# Designing a nanobody against a stress-response A/B barrel protein

The target is a stress-response A/B barrel domain-containing protein.

Target sequence: MIRHILLIKFKDSSPASEINKLKGLFESMPEKVEGVQSVEWGINDSPEGKNKDYTHSVLMTFKDEVGRQNYLPHVEHDALKEVFRPLLEDIVVFDYTF

Starting nanobody, numbered sequentially rather than by an antibody scheme: QVQLQESGGGLVQPGGSLRLSCAASGFTDKYSIDSWVRQAPGEGREWVSAIPLYDGKTYYADSVKGRFTIARDNVKNTLYLLMDSLKSDDTAVYYCARYLYDPDDPDDDYIWGQGTQVTVSS

Structure prediction before any mutation:
């Protein structure tokens, strides 16, 4: 299985309604894209204050490498990125196989 | 700047073979992923095959596994798709694509070629 982790810094100007739309798009991926097993959306609540202004997370799990390769160029992923790009200030992406 | 140009498409009979080429120019690094993606008329894009640079392993969609072979020539910076035992369902425009990390762009994307037509018909 492959873990795909996003740590997200949104622009200060990003509307909450668009961030909620993005959340819905991420959460719909297991139903829309073969090989995406699960998605978890998180908001930082660490009391240590070490999140460096990254406030949101996405934890996506792929079945295998074929699942990830199918997702990356998928039209549903493109549609998600069209909502994501205008909202995004910065992102950290970290993937690993387990 | 990365630029991709496909060639080698054409008309072929069922059971036939074709070799597609994708000439690439520009930067690559160990995080690059080279892919073939196809789109039939009136259909969405279908991922076909990939070869990530970081491990050089080859991956195939179930619909083409055993019939298609992806390969890359690092000296020529050229991606290939060898297509054998072609079926009418393989008729599509074939695109090469490269995922390229850009440290100045936080939402990196694929760079796409312009496509080459493959038509499988009797």

Every structure and effect on binding here is a computed, presumably sensible estimate, and none has been measured.

1. What does A50W, in the binder's CDR2, do to the starting design? It is predicted to impair binding, so the starting design remains the current lead. The small A50 rests against Q69 on a target helix, whereas the tryptophan variant cannot be placed on the target with confidence. There may be too little room here for a double ring.

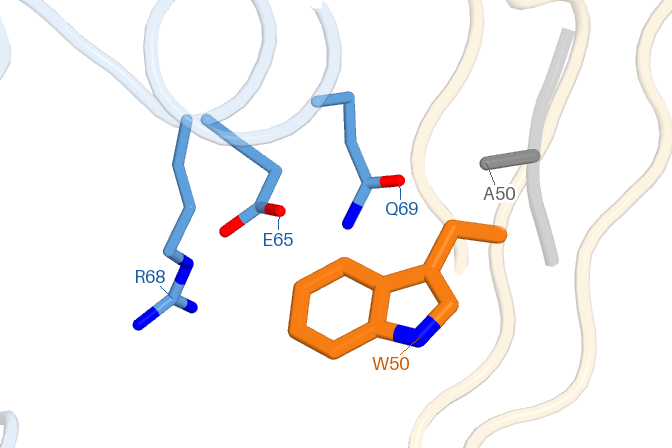
A50W is shown near target E65, R68 and Q69, with the old side chain in gray, the new one in orange and the target's residues in blue. These views use one predicted model apiece and draw its polar contacts as dashes; a bond that most other predictions lack is treated as absent in the text.

2. How does the binder fare with Y59H in CDR2 and Y110W in CDR3? The pair is inferior by the score and is dropped. In the current lead, Y59 lies against target E65 and V66, and Y110 against target L72 and P73. Both replacements keep a ring but change its size and polarity, and no reliable complex emerges. Either or both could be responsible.

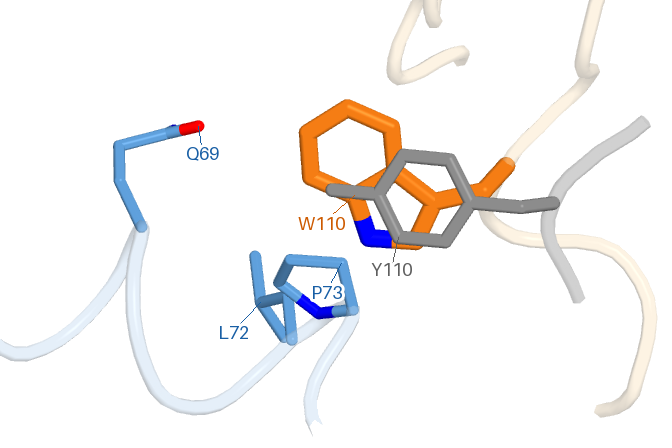
Y110W is shown with target Q69, L72 and P73.

3. What is the effect of A50Y in CDR2? This replacement is predicted to impair binding, and alanine stays. Where A50 fits against target Q69, Y50 leaves the binder's position uncertain. Together with the tryptophan result, this suggests that the space beside Q69 is too tight for an aromatic side chain.

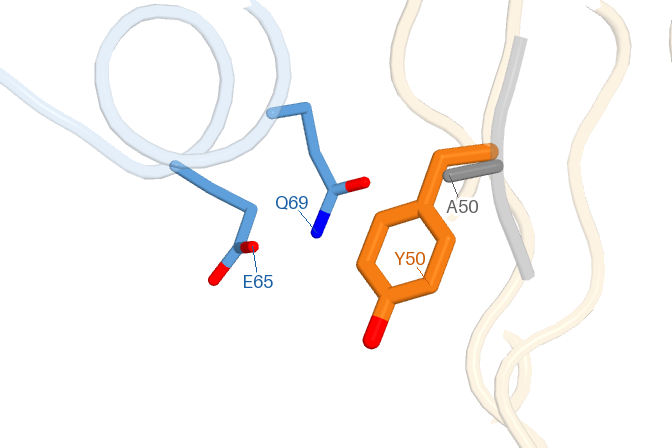
A50Y appears beside target E65 and Q69.

4. How does Y59F, which removes a hydroxyl from CDR2, compare with the current lead? By the score it is inferior, and it is not kept. Phenylalanine retains the ring that Y59 lays against target E65 and V66, yet the variant has no dependable binding geometry. The hydroxyl appears to matter, though Y59 shows no hydrogen bond to the target that would explain why.

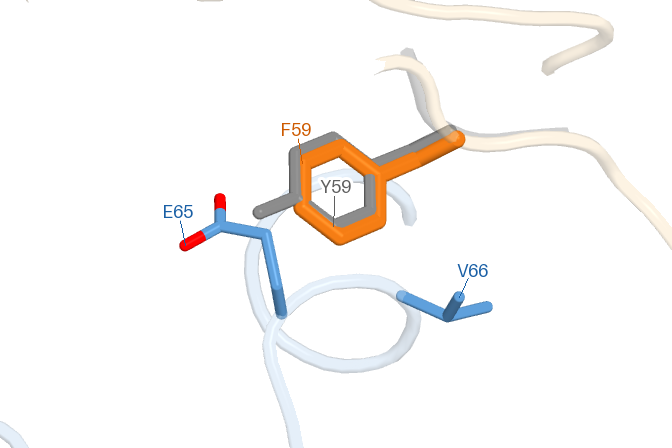
Y59F is drawn with target E65 and V66.

5. What happens with Y59N at the same position? Asparagine is predicted to impair binding, so Y59 remains. The new side chain is polar but probably too short to cover target E65 and V66 as tyrosine does, and its contacts cannot be assigned reliably. Since neither a bare ring nor a small amide substitutes, the site may favor a ring and a polar tip together.

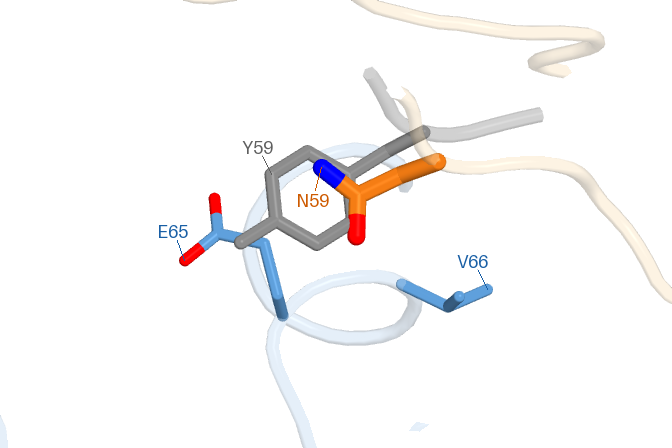
Y59N is shown next to target E65 and V66.

6. What comes of combining K57S in CDR2 with Y110M in CDR3? The variant is about level by the score, and neither replacement is carried forward. Binder position 57 has no consistent contact with the target as either lysine or serine. M110 keeps the tyrosine's contact with target P73 but loses L72, which the binder's Y99 now touches. That handover may explain why so little changes.

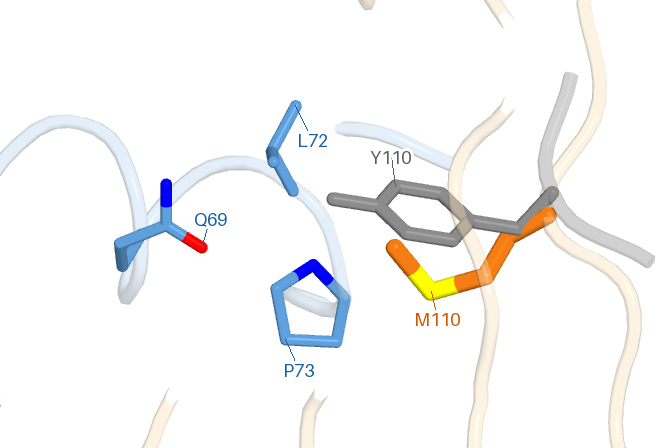
Y110M appears with target Q69, L72 and P73.

7. Does S35N, in CDR1, change the prediction? It does: the variant is inferior by the score and is set aside. S35 only grazes target Q69. A larger amide could in principle reach further toward it, but the variant finds no convincing placement. Crowding is one possibility, although so faint an original contact does not establish a cause.

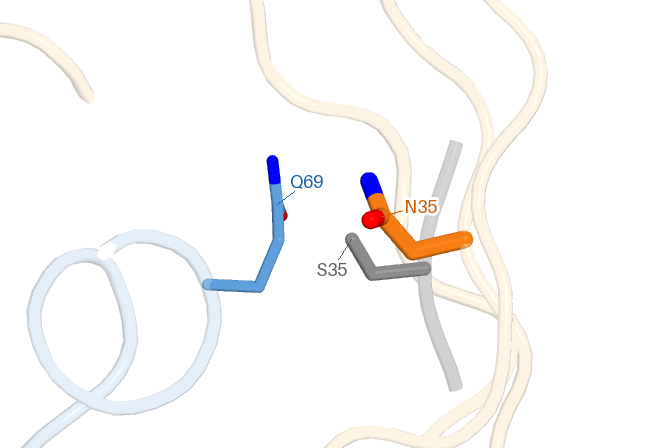
S35N is shown beside target Q69.

8. Where do Y59Q in CDR2 and Y110T in CDR3 leave the design? Together they are predicted to impair binding, and the current lead stands. Smaller polar groups take the place of two rings, one covering target E65 and V66 and the other target L72 and P73, and the modelled complex becomes unreliable. Lost packing is a plausible reason, but it cannot be traced to one position.

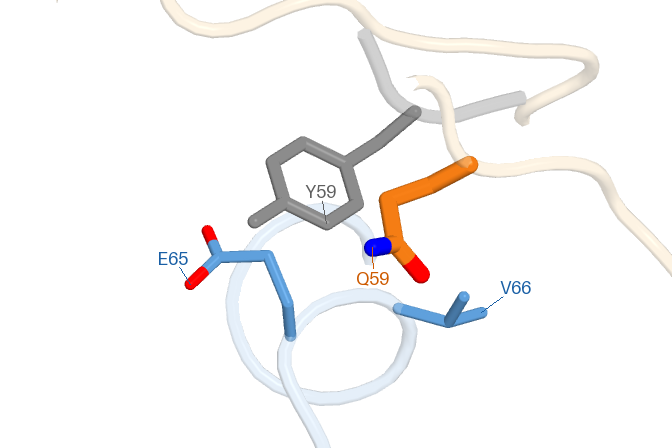
Y59Q is drawn near target E65 and V66.

9. What about Y59R in CDR2 together with D109Q in CDR3? This variant is inferior by the score, so both are discarded. Arginine might have paired with target E65, which Y59 touches, but no trustworthy arrangement is found to show it. Glutamine removes the charge that puts binder D109 at odds with target D78, but that same charge forms salt bridges with target K81 and R85. The two effects cannot be separated here.

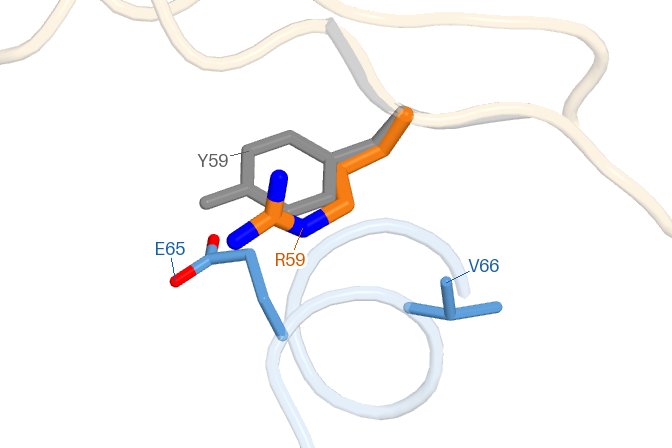
Y59R is laid onto the earlier design's pose, with target E65 and V66.

10. How does D109I perform as a lone replacement in CDR3? It is predicted to impair binding, and aspartate is retained. Isoleucine cannot form the salt bridges that D109 makes with target K81 and R85, and where the variant sits is unclear. A hydrocarbon side chain probably suits this charged patch poorly, even though it avoids repulsion from target D78.

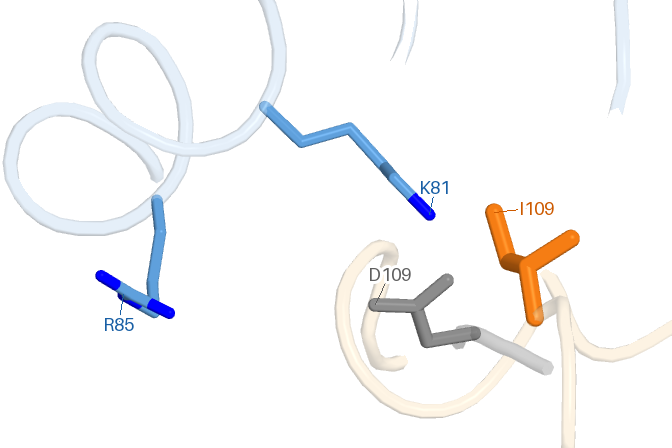
D109I is shown with target K81 and R85.

11. What follows from reversing that charge with D109K? The result is inferior by the score, leaving the current lead in place. The complex cannot be modelled confidently, but in the old arrangement lysine would bring a positive charge toward target K81 and R85. Their repulsion could outweigh any attraction to target D78.

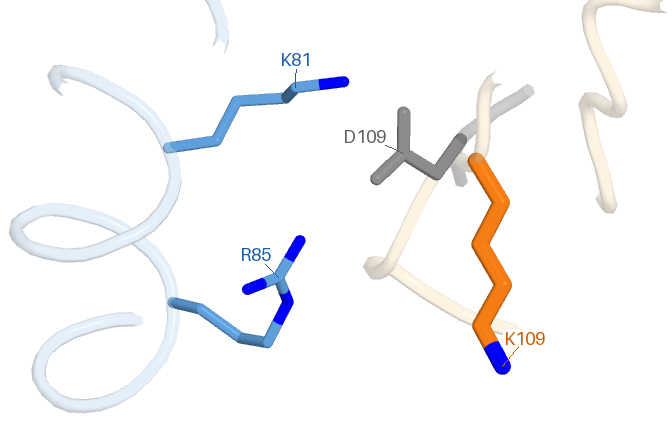
D109K appears near target K81 and R85.

12. What does P106I do in CDR3? It is predicted to improve binding, and this variant becomes the current lead. P106 only brushes target L88, D90 and I91, where a loop runs into a strand, while I106 settles against L88 and I91. A branched hydrocarbon likely makes a better partner for those two hydrophobic residues. Elsewhere, binder Y54 gains a hydrogen bond to target Q69, binder D55 comes near the similarly charged target E65, and binder W47 loses contact with target P73.

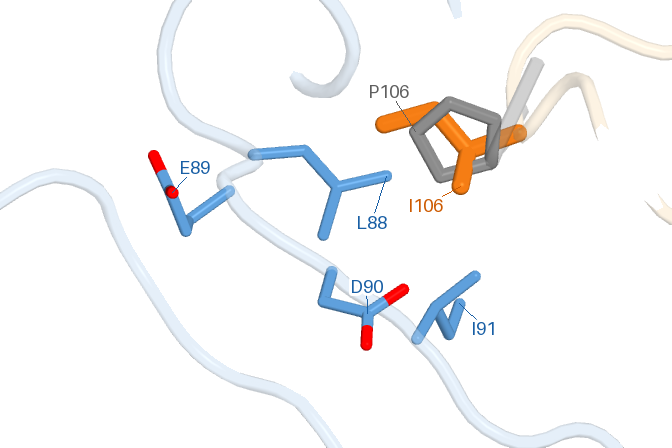
P106I is drawn with target L88, E89, D90 and I91.

13. With I106 in place, how does I33N in CDR1 fare? It is superior by the score and joins the current lead. I33 makes only glancing contact with target Q69 and L72, whereas N33 forms a hydrogen bond with Q69. Amides can both donate and accept such bonds, which probably makes asparagine the better match for this glutamine. Binder W47 also regains its contact with target P73.

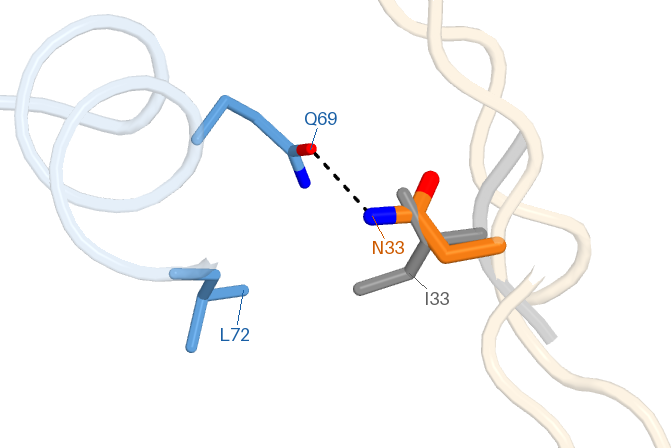
I33N is shown beside target Q69 and L72.

14. What is the result of N33Y in CDR1 plus D107S in CDR3? The variant is far inferior by the score and is not adopted. It gives up the amide that bonds to target Q69 along with the aspartate that rests against target R85 in a salt bridge, and no credible complex is predicted. Either loss, or the bulk of tyrosine, could contribute to the large drop.

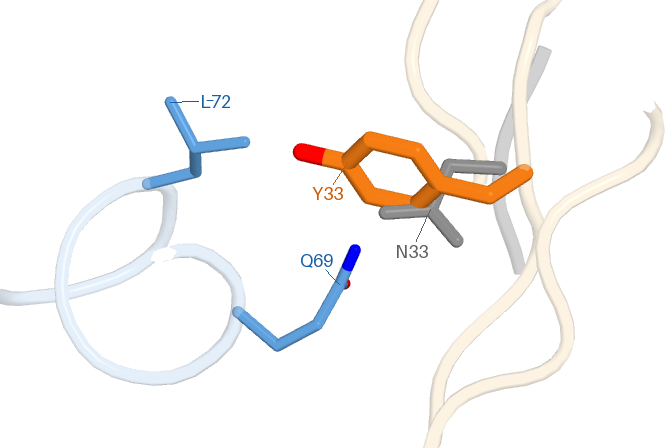
N33Y appears with target Q69 and L72.

15. How does Y110M alone, in CDR3, compare with the current lead? Predicted binding is essentially unchanged, so the lead keeps Y110. Methionine touches target L72 and P73 just as tyrosine does, suggesting that a flexible hydrophobic chain can stand in for the ring. Binder D109 no longer lies close to the negative target D78, but no clear benefit follows.

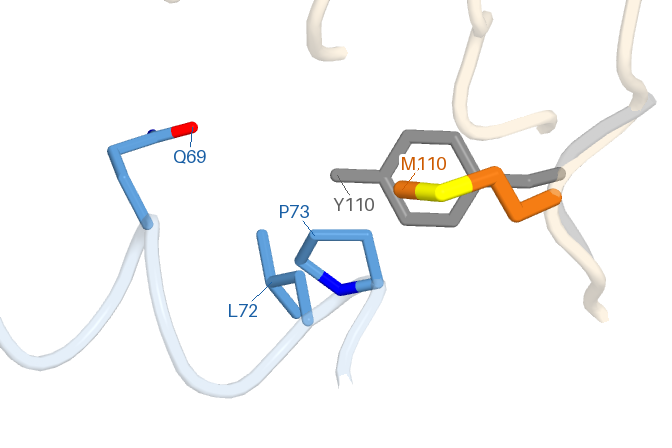
Y110M is drawn near target Q69, L72 and P73.

16. What happens when A50S in CDR2 accompanies Y110M in CDR3? The pair is predicted to improve binding, and both enter the current lead. S50 preserves alanine's packing against target Q69 and adds a hydrogen bond to it, while M110 still covers target L72 and P73. Binder Y99 gains contact with L72, and binder D109 loses both its closeness to target D78 and its salt bridges with K81 and R85. Because Y110M alone changes little, the gain probably comes from the small, polar serine, whether by itself or in concert with methionine.

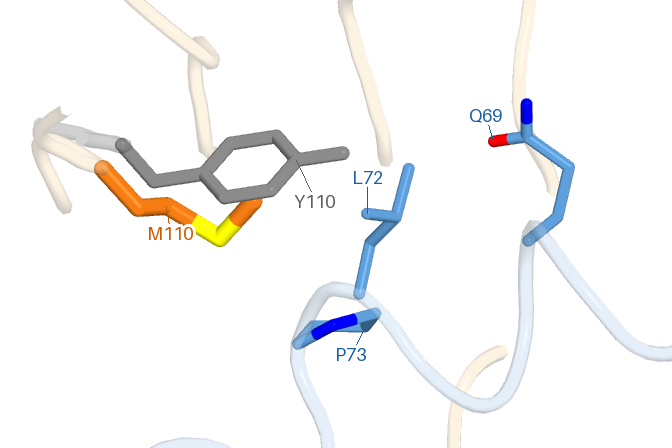
Y110M is shown alongside target Q69, L72 and P73.

The best design overall carries I33N, A50S, P106I and Y110M. It is far superior to the start by the score, and its interface is predicted with moderate confidence.

Final sequence: QVQLQESGGGLVQPGGSLRLSCAASGFTDKYSNDSWVRQAPGEGREWVSSIPLYDGKTYYADSVKGRFTIARDNVKNTLYLLMDSLKSDDTAVYYCARYLYDPDDIDDDMIWGQGTQVTVSS

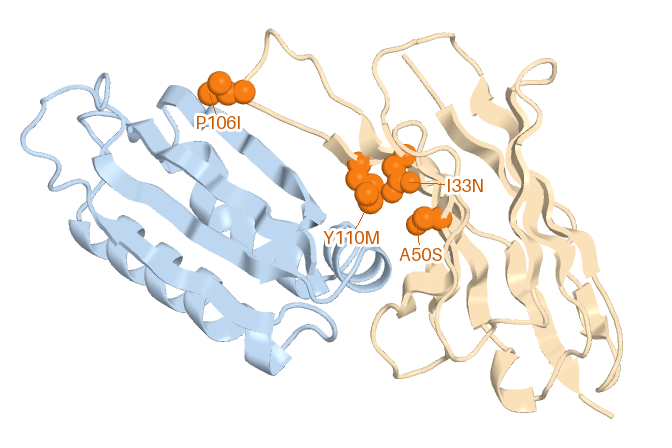
The whole final complex is shown with the target in pale blue, the binder in pale orange and the side chains that differ from the start as orange spheres.

The predictions favor a binder that meets target Q69 with compact hydrogen-bonding side chains, asparagine at 33 and serine at 50, supported by Y54. They favor hydrophobic side chains at 106, against target L88 and I91, and at 110, where methionine or tyrosine covers target L72 and P73. Tyrosine is preferred at 59, over target E65 and V66. The binder's framework residues V37, W47 and W112, never varied, gather around target P73, while salt bridges join binder R45 to target D78 and binder D107 to target R85.

On the binder, the predictions disfavor large aromatics at 50, asparagine at 35, and phenylalanine or asparagine at 59. They also disfavor isoleucine or lysine in place of D109, although the best design does without that aspartate's salt bridges.